# Fitting a minibinder to a mixed polar and greasy surface

The chemical problem at this site was that nonpolar side chains lay among glutamates, asparagines, hydroxyl groups and loop backbone. Covering the greasy parts risked taking water from polar neighbours without supplying new partners.

The target was 1-(5-phosphoribosyl)-5-[(5-phosphoribosylamino)methylideneamino] imidazole-4-carboxamide isomerase from Candidatus Altarchaeota. Every structure and binding effect described here was computed, and none was measured.

Target sequence: MRIIPAIDIKDGKCAQLVQGKPGTEKFYGNPVDIAKSWVEKGAEILHVIDLNAALGSGDNLKKVKKIREVVSVPIQFGGGIRTYEKATEILGLGIDRIILGTLAINELETVERLCNEFGRDRLIVAVDSKEGCIVVEGWQKKTSLKAENFMATYENVCWGFLFTDVDVEGMMQGIDEEELMRVVKSTSLPVIVSGGMSSKGDVRKAGDIGAWGVVLGKAVYEGILDFEDLV

Starting 85-residue minibinder: MKTREERRRILLKAINEVLKEAKEEDDIDLLDIYLYFQRVASKFKKGGDLRDLFEEAFEEMKGSEPPPDLERFLELEEKIIERVE

Modelled complex:
Amino acid sequence: MRIIPAIDIKDGKCAQLVQGKPGTEKFYGNPVDIAKSWVEKGAEILHVIDLNAALGSGDNLKKVKKIREVVSVPIQFGGGIRTYEKATEILGLGIDRIILGTLAINELETVERLCNEFGRDRLIVAVDSKEGCIVVEGWQKKTSLKAENFMATYENVCWGFLFTDVDVEGMMQGIDEEELMRVVKSTSLPVIVSGGMSSKGDVRKAGDIGAWGVVLGKAVYEGILDFEDLV
Amino acid sequence: MKTREERRRILLKAINEVLKEAKEEDDIDLLDIYLYFQRVASKFKKGGDLRDLFEEAFEEMKGSEPPPDLERFLELEEKIIERVE
Repeated sequence: MRIIPAIDIKDGKCAQLVQGKPGTEKFYGNPVDIAKSWVEKGAEILHVIDLNAALGSGDNLKKVKKIREVVSVPIQFGGGIRTYEKATEILGLGIDRIILGTLAINELETVERLCNEFGRDRLIVAVDSKEGCIVVEGWQKKTSLKAENFMATYENVCWGFLFTDVDVEGMMQGIDEEELMRVVKSTSLPVIVSGGMSSKGDVRKAGDIGAWGVVLGKAVYEGILDFEDLV
Repeated sequence: MKTREERRRILLKAINEVLKEAKEEDDIDLLDIYLYFQRVASKFKKGGDLRDLFEEAFEEMKGSEPPPDLERFLELEEKIIERVE
């Protein structure tokens, strides 16, 4: 199982938010230096999120491009990819996989077009879930569509899924094992898990369930988990 | 005679047009219904009868807690089918 450190970028700085809420930022320094540090510590994949693009307040593509230039490991990138044109721009920066949230919710045909043009191996579909159902609009609205049924819609047009349980994101209260098991067992594709991990036991449980990887943010930045002990 | 691939392209276009015409600001039920219609289009690619697939989606949506606006689903489905057939 892969341990994937998160690099969330806001206003050119590495940040962590509580449940994705603006105004809860804690800043951790230069994202380019932090990316290099994670790779030096044994990271084999980096998870990079552009918080300004996600929130509609600009972008950090200069920093993202610099990260790509200074590290050789695969990068998965998300935040603010709302159009075909933006998706192709990001892939053209040499980003290995893009994470499609809003675009996957709103434009199945566009995701299929990207798959046909670039190959499924370049695409991750985000699955943001609350009480087993897909949430949208920055986790503000819960739909009636079950996560596993949404995932089935995209099974043939992506590499895999990024699963986030919004009830546990940034809370470091552990994972919902039953929900994760349901999600992982609903697909043959890789499932990367984000949110809620606060112990080595949580990380091990995700692996035992069959998660392909785990994204760690707040827990490794606050020193609750030692990244080097997990790799 | 249209191929399944051609019929699916018409279906996707019809879904988008019908939802654009029905769109109202902050309509969560419309988004919910749209996601079920995307699921119909995905399944239609693999085969099956279009009306049966809409019925399956309707029953799936009806079983959710809380279910979205079921009457609106049927209204929009009718408009979509009229454009496909």

Each candidate was built on the baseline, the best design up to that point, and compared with it. Substitutions were always in the binder.

## Candidate 1

Tyrosine in place of Ile28, leucine in place of Arg39 and arginine in place of Glu60 were predicted to improve binding. The starting design had no reliable docked arrangement. Now, on helix 2, Tyr28 lay against target Lys141 and Leu39 against Asn149 and Ala152, while Arg60 on helix 3 hydrogen-bonded to Asn149. Leucine plausibly suited the small nonpolar alanine better than arginine had. All three were carried forward.

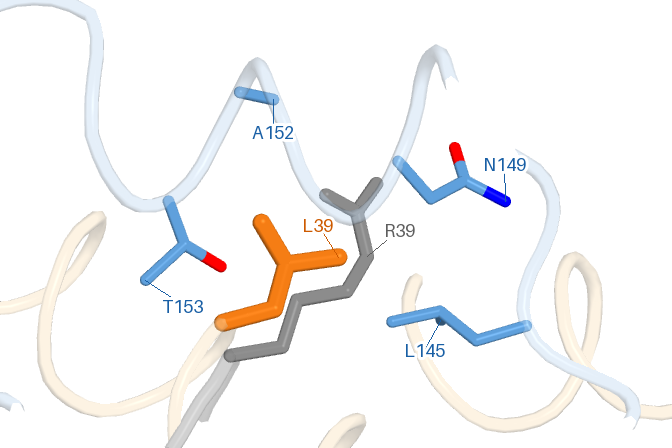
Leucine in place of Arg39 near target Asn149 and Ala152, with the old side chain gray, the new one orange and target residues blue. Here and below, any dashes link polar atoms that lie close in one sampled model; only those that persist from model to model count as bonds in the text.

## Candidate 2

With tyrosine in place of Asp32 and aspartate in place of Tyr36, predicted affinity decreased sharply. No dependable pose remained. Asp32 had hydrogen-bonded to target Ser144, including its backbone, and Tyr36 had covered Leu145. The exchange probably put bulk where a compact acceptor belonged and charge beside a greasy residue.

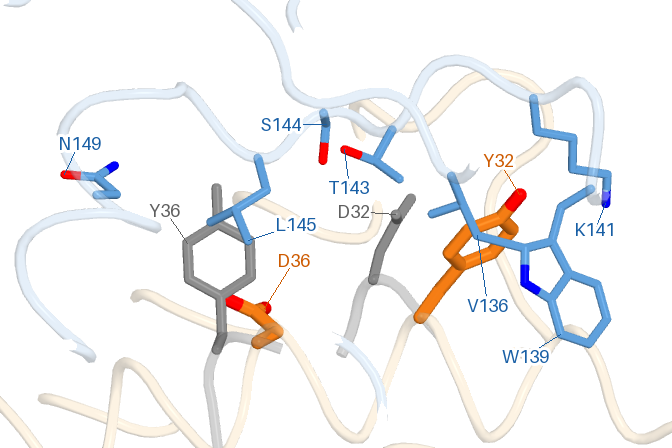
Tyrosine in place of Asp32 and aspartate in place of Tyr36, near target Thr143, Ser144 and Leu145.

## Candidate 3

Predicted binding was greatly improved by lysine in place of Leu19 and leucine in place of Lys46. On helix 1, Leu19 had made no lasting contact, whereas lysine reached target Asn106 and donated a hydrogen bond to its backbone. Binder Gln38 also gained a bond to the target's Ile105 backbone. Position 46 only grazed Asn156 either way, making lysine the likelier contributor. Both substitutions entered the baseline.

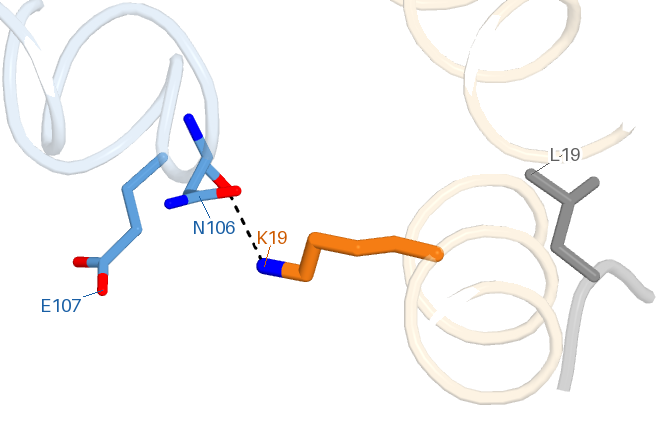
Lysine in place of Leu19 near target Asn106 and Glu107, with the old binder laid onto the new pose.

## Candidate 4

Valine in place of Lys19, histidine in place of Tyr28 and tyrosine in place of Ala41 were predicted to be strongly deleterious. Valine, short and without a side-chain donor, lost target Asn106. Histidine traded a hydrogen bond with Glu137 for one with Lys141. Tyr41 made new contacts with Leu108 and Glu112, apparently without compensating.

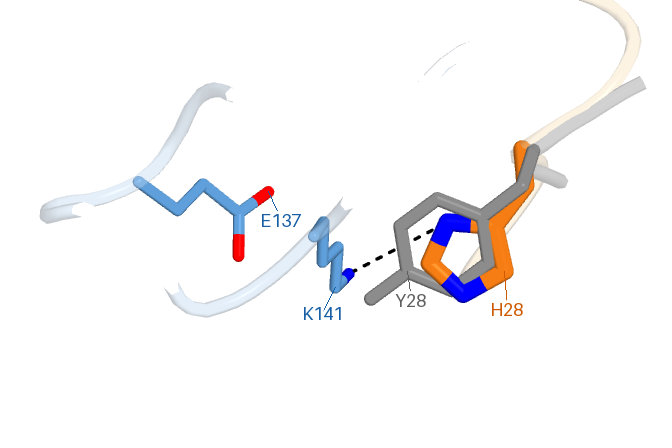
Histidine in place of Tyr28 near target Glu137 and Lys141.

## Candidate 5

Phenylalanine in place of Tyr28, methionine in place of Gln38 and tyrosine in place of Ser64 were predicted to impair binding severely. The binder no longer docked convincingly. The old residues had hydrogen-bonded, respectively, to target Glu137, the Ile105 backbone and the Ser144 backbone. Phenylalanine and methionine lacked equivalent donors, and tyrosine may have been too large for the loop position.

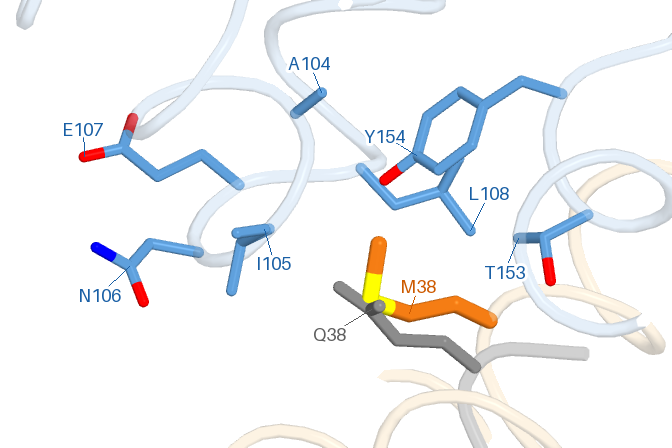
Methionine in place of Gln38 near target Ile105 and Leu108.

## Candidate 6

Predicted affinity increased with tyrosine in place of Arg8 and serine in place of both Pro66 and Pro67. On helix 1, a salt bridge to target Glu112 gave way to a hydrogen bond plus packing, perhaps worth more than an exposed ion pair. The loop serines hardly engaged the target, though they could have acted indirectly. Binder Tyr36 also gained a bond to the target's Ser144 backbone. This became the baseline.

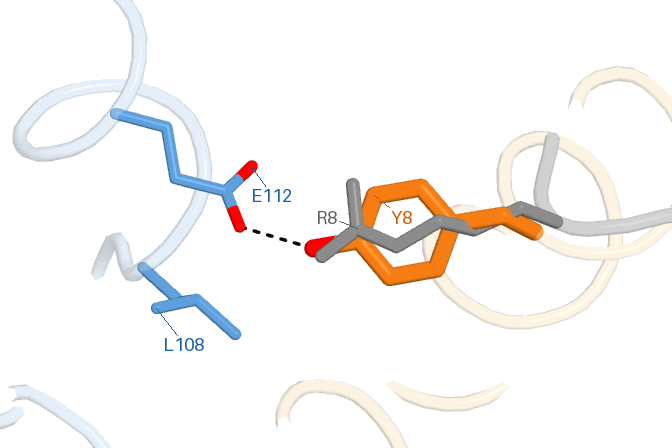
Tyrosine in place of Arg8 near target Leu108 and Glu112.

## Candidate 7

Arginine in place of both Tyr36 and Leu39, with glutamate in place of Arg60, greatly reduced predicted binding. Arg36 kept tyrosine's contacts with target Ser144 and Leu145, but Arg39 shifted away from Thr153 and Glu60 lacked the hydrogen bond to Asn149. Burying charge near Leu145 and Ala152 may have been costly.

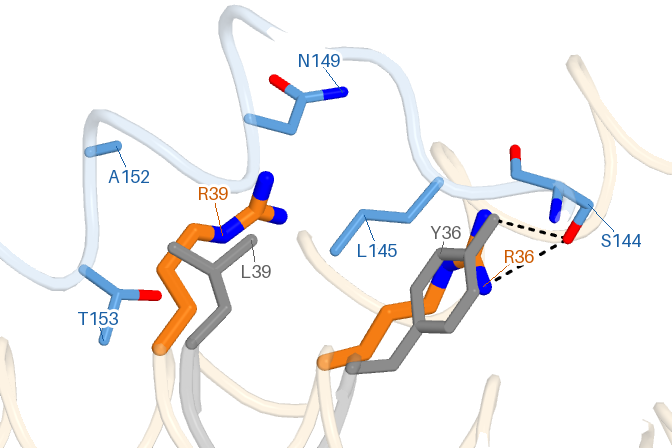
Arginine in place of Leu39 and Tyr36, near target Leu145, Ala152 and Thr153.

## Candidate 8

Threonine in place of Tyr28, phenylalanine in place of Leu46 and valine in place of Met61 were predicted to be deleterious. Threonine still touched target Lys141 but no longer Glu137. Phe46 packed against Asn156, and position 61 lost only a glancing contact. Binder Tyr36 lost its hydrogen bonds to target Ser144, a possible indirect cost.

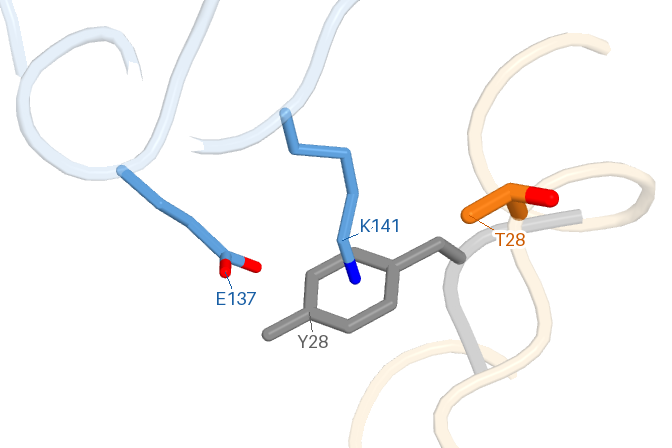
Threonine in place of Tyr28 near target Glu137 and Lys141.

## Candidate 9

Predicted affinity decreased with leucine in place of Tyr28, arginine in place of Tyr36 and glutamate in place of Arg60. Leu28 merely brushed target Lys141 and its neighbours, and Glu60 made no hydrogen bond to Asn149. Arg36 again reproduced tyrosine's contacts, so any penalty there was not evident from them.

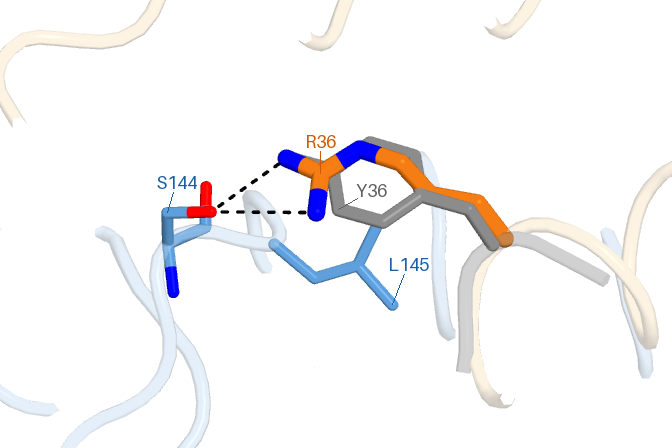
Arginine in place of Tyr36 near target Ser144 and Leu145.

## Candidate 10

Leucine in place of Tyr28, isoleucine in place of Leu35 and aspartate in place of Ser66 were predicted to be highly deleterious. No trustworthy pose emerged. Leu35 had rested on target Thr143, and isoleucine's branching near the backbone may have spoiled that fit. Leu28 had permitted docking in candidate 9, casting suspicion on the other two substitutions.

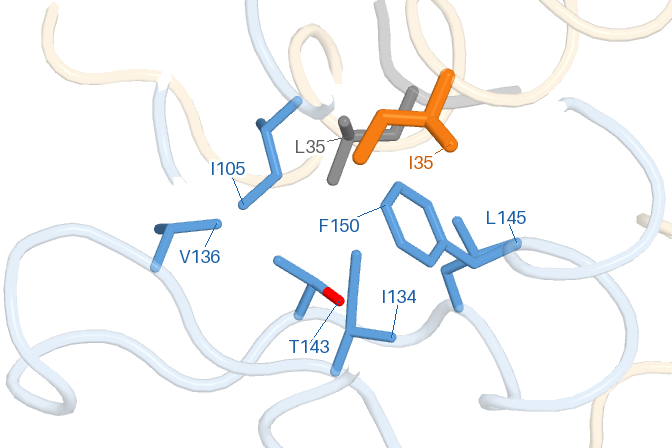
Isoleucine in place of Leu35 near target Ile105, Thr143 and Leu145.

## Candidate 11

With arginine in place of Ser42 and aspartate in place of Leu46, predicted binding was reduced. Arg42 kept serine's contact with target Thr153, reached Leu108 and paired with Glu112, while Asp46 hydrogen-bonded to Asn156. However, binder Lys45 lost its own salt bridge to Glu112, suggesting that arginine had only displaced an existing partner.

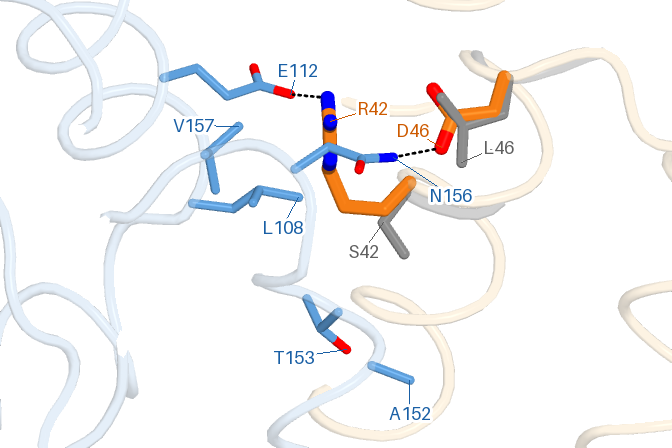
Arginine in place of Ser42 and aspartate in place of Leu46, near target Glu112, Thr153 and Asn156.

## Candidate 12

Isoleucine in place of Tyr28, glutamate in place of Arg60 and valine in place of Met61 were predicted to be roughly neutral. Ile28 retained target Lys141 but not Glu137. Glu60 kept a hydrogen bond to Asn149 and added a salt bridge to Lys146, possibly offsetting that loss. Position 61 remained marginal. The baseline stayed as it was.

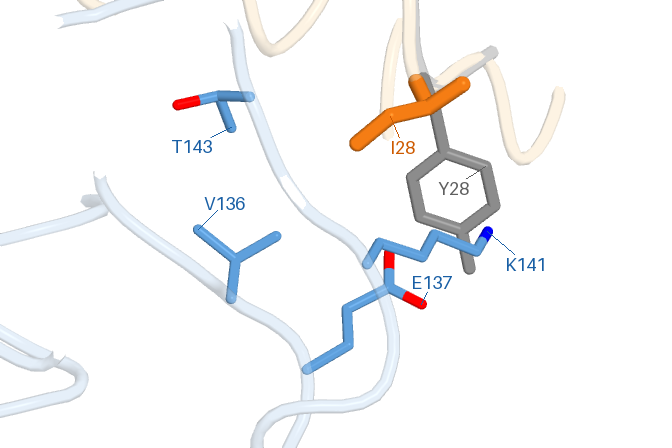
Isoleucine in place of Tyr28 near target Glu137 and Lys141.

## Candidate 13

Alanine in place of Tyr28 and arginine in place of Tyr36 were predicted to impair binding. Ala28 touched target Trp139 and Lys141 but lost Glu137, and Arg36 preserved tyrosine's contacts. Binder Leu35 slipped off target Thr143, and Gln38 lost its bond to the Ala104 backbone, suggesting that helix 2 had settled differently.

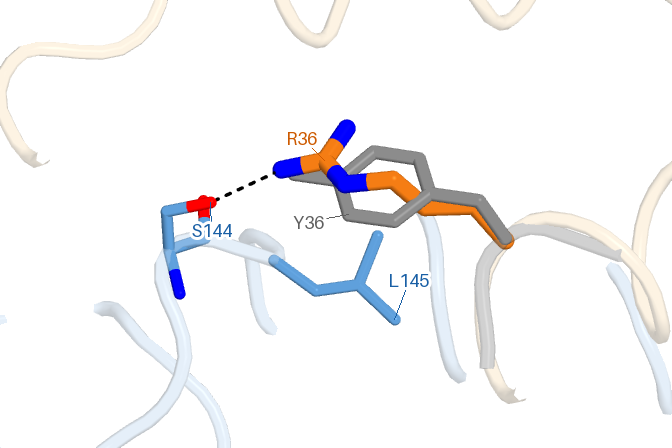
Arginine in place of Tyr36 beside target Ser144 and Leu145.

## Candidate 14

Predicted affinity fell steeply with leucine in place of Tyr36, glutamate in place of Gln38 and threonine in place of Met61. Leucine covered target Leu145 but could not hydrogen-bond to Ser144. Glu38 bonded to the Leu108 backbone instead of those of Ala104 and Ile105, probably because a carboxylate cannot donate to carbonyls as an amide can. Thr61 made no persistent contact.

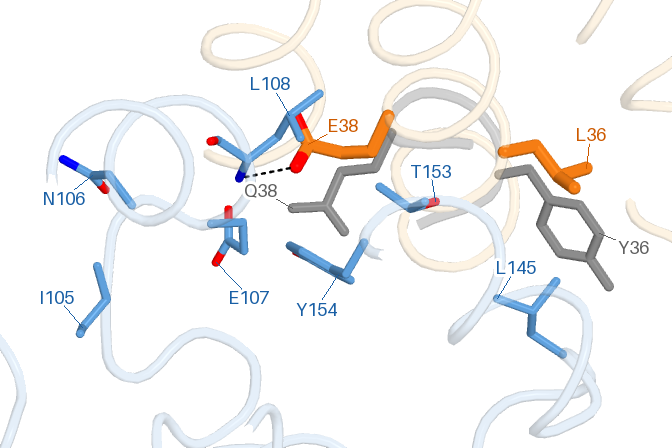
Glutamate in place of Gln38 and leucine in place of Tyr36, near target Ile105, Leu108 and Leu145.

## Candidate 15

Phenylalanine in place of Leu35, threonine in place of Gln38 and glutamate in place of Arg60 were predicted to impair binding drastically. The docking became unreliable. Phenylalanine may have crowded target Thr143, and threonine was probably too short to reach the Ala104 and Ile105 backbone. Glu60, tolerated in candidate 12, seemed less suspect.

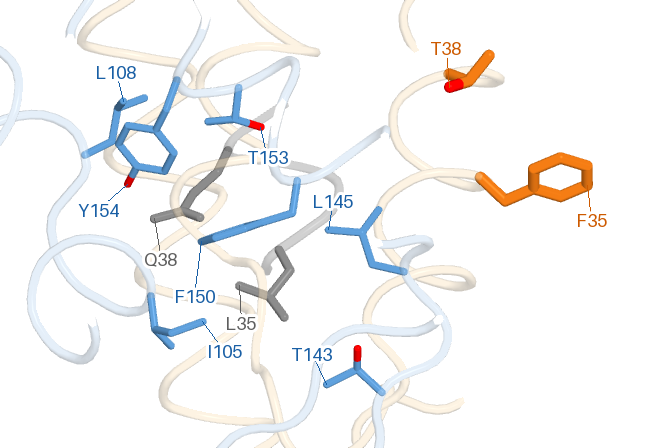
Threonine in place of Gln38 and phenylalanine in place of Leu35 near target Ile105 and Thr143, with the variant laid onto the baseline's pose.

## Candidate 16

With serine in place of Lys23 and asparagine in place of Ser42, predicted binding was greatly reduced. Lys23 on helix 1 had linked target Asn106 and Glu137 through a hydrogen bond and a salt bridge. Serine reached neither, and binder Lys19 also lost its bond to Asn106. These losses probably outweighed Asn42's new bond to the target's Thr153 backbone.

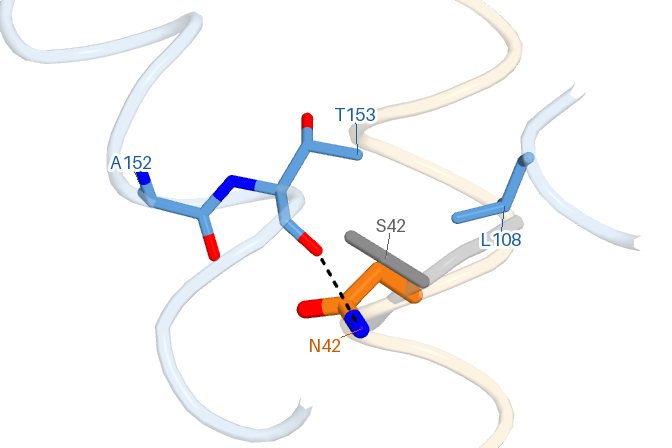
Asparagine in place of Ser42 near target Leu108, Ala152 and Thr153.

## What the predictions favored

The best design was candidate 6, which combined the substitutions of candidates 1, 3 and 6. It had a confidently modelled interface and far better predicted binding than the start.

Final sequence: MKTREERYRILLKAINEVKKEAKEEDDYDLLDIYLYFQLVASKFKLGGDLRDLFEEAFERMKGSESSPDLERFLELEEKIIERVE

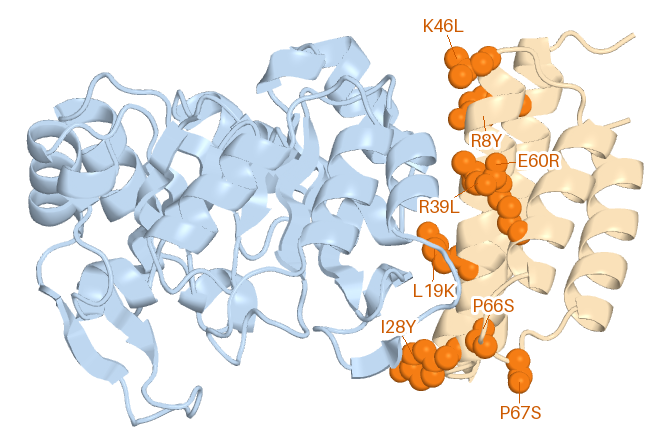
The final complex, with the target pale blue, the binder pale orange and side chains that differ from the start as orange spheres.

Because substitutions came in groups, individual preferences remained inferences. On binder helix 2, the predictions favored hydrogen bonds to target backbone: a compact acceptor, Asp32, at Ser144, and an amide donor, Gln38, at Ala104 and Ile105. Tyr36 both bonded to Ser144 and covered Leu145, while Leu35 packed on Thr143 and Leu39 on Ala152 and Thr153.

On binder helix 1, they favored long donors, Lys19 and Lys23, toward target Asn106, with Lys23 also pairing with Glu137. Tyr8, along with Lys45 from helix 2, served Glu112. Binder Tyr28 and Arg60 were retained, although isoleucine and glutamate were tolerated there in one combination.

The predictions argued against shortening Lys19 or Lys23, placing charge at binder positions 36 or 39, replacing Asp32 or Gln38, reshaping Leu35 or enlarging Ser42. New contacts did not raise predicted affinity when established hydrogen bonds to the target's backbone were lost.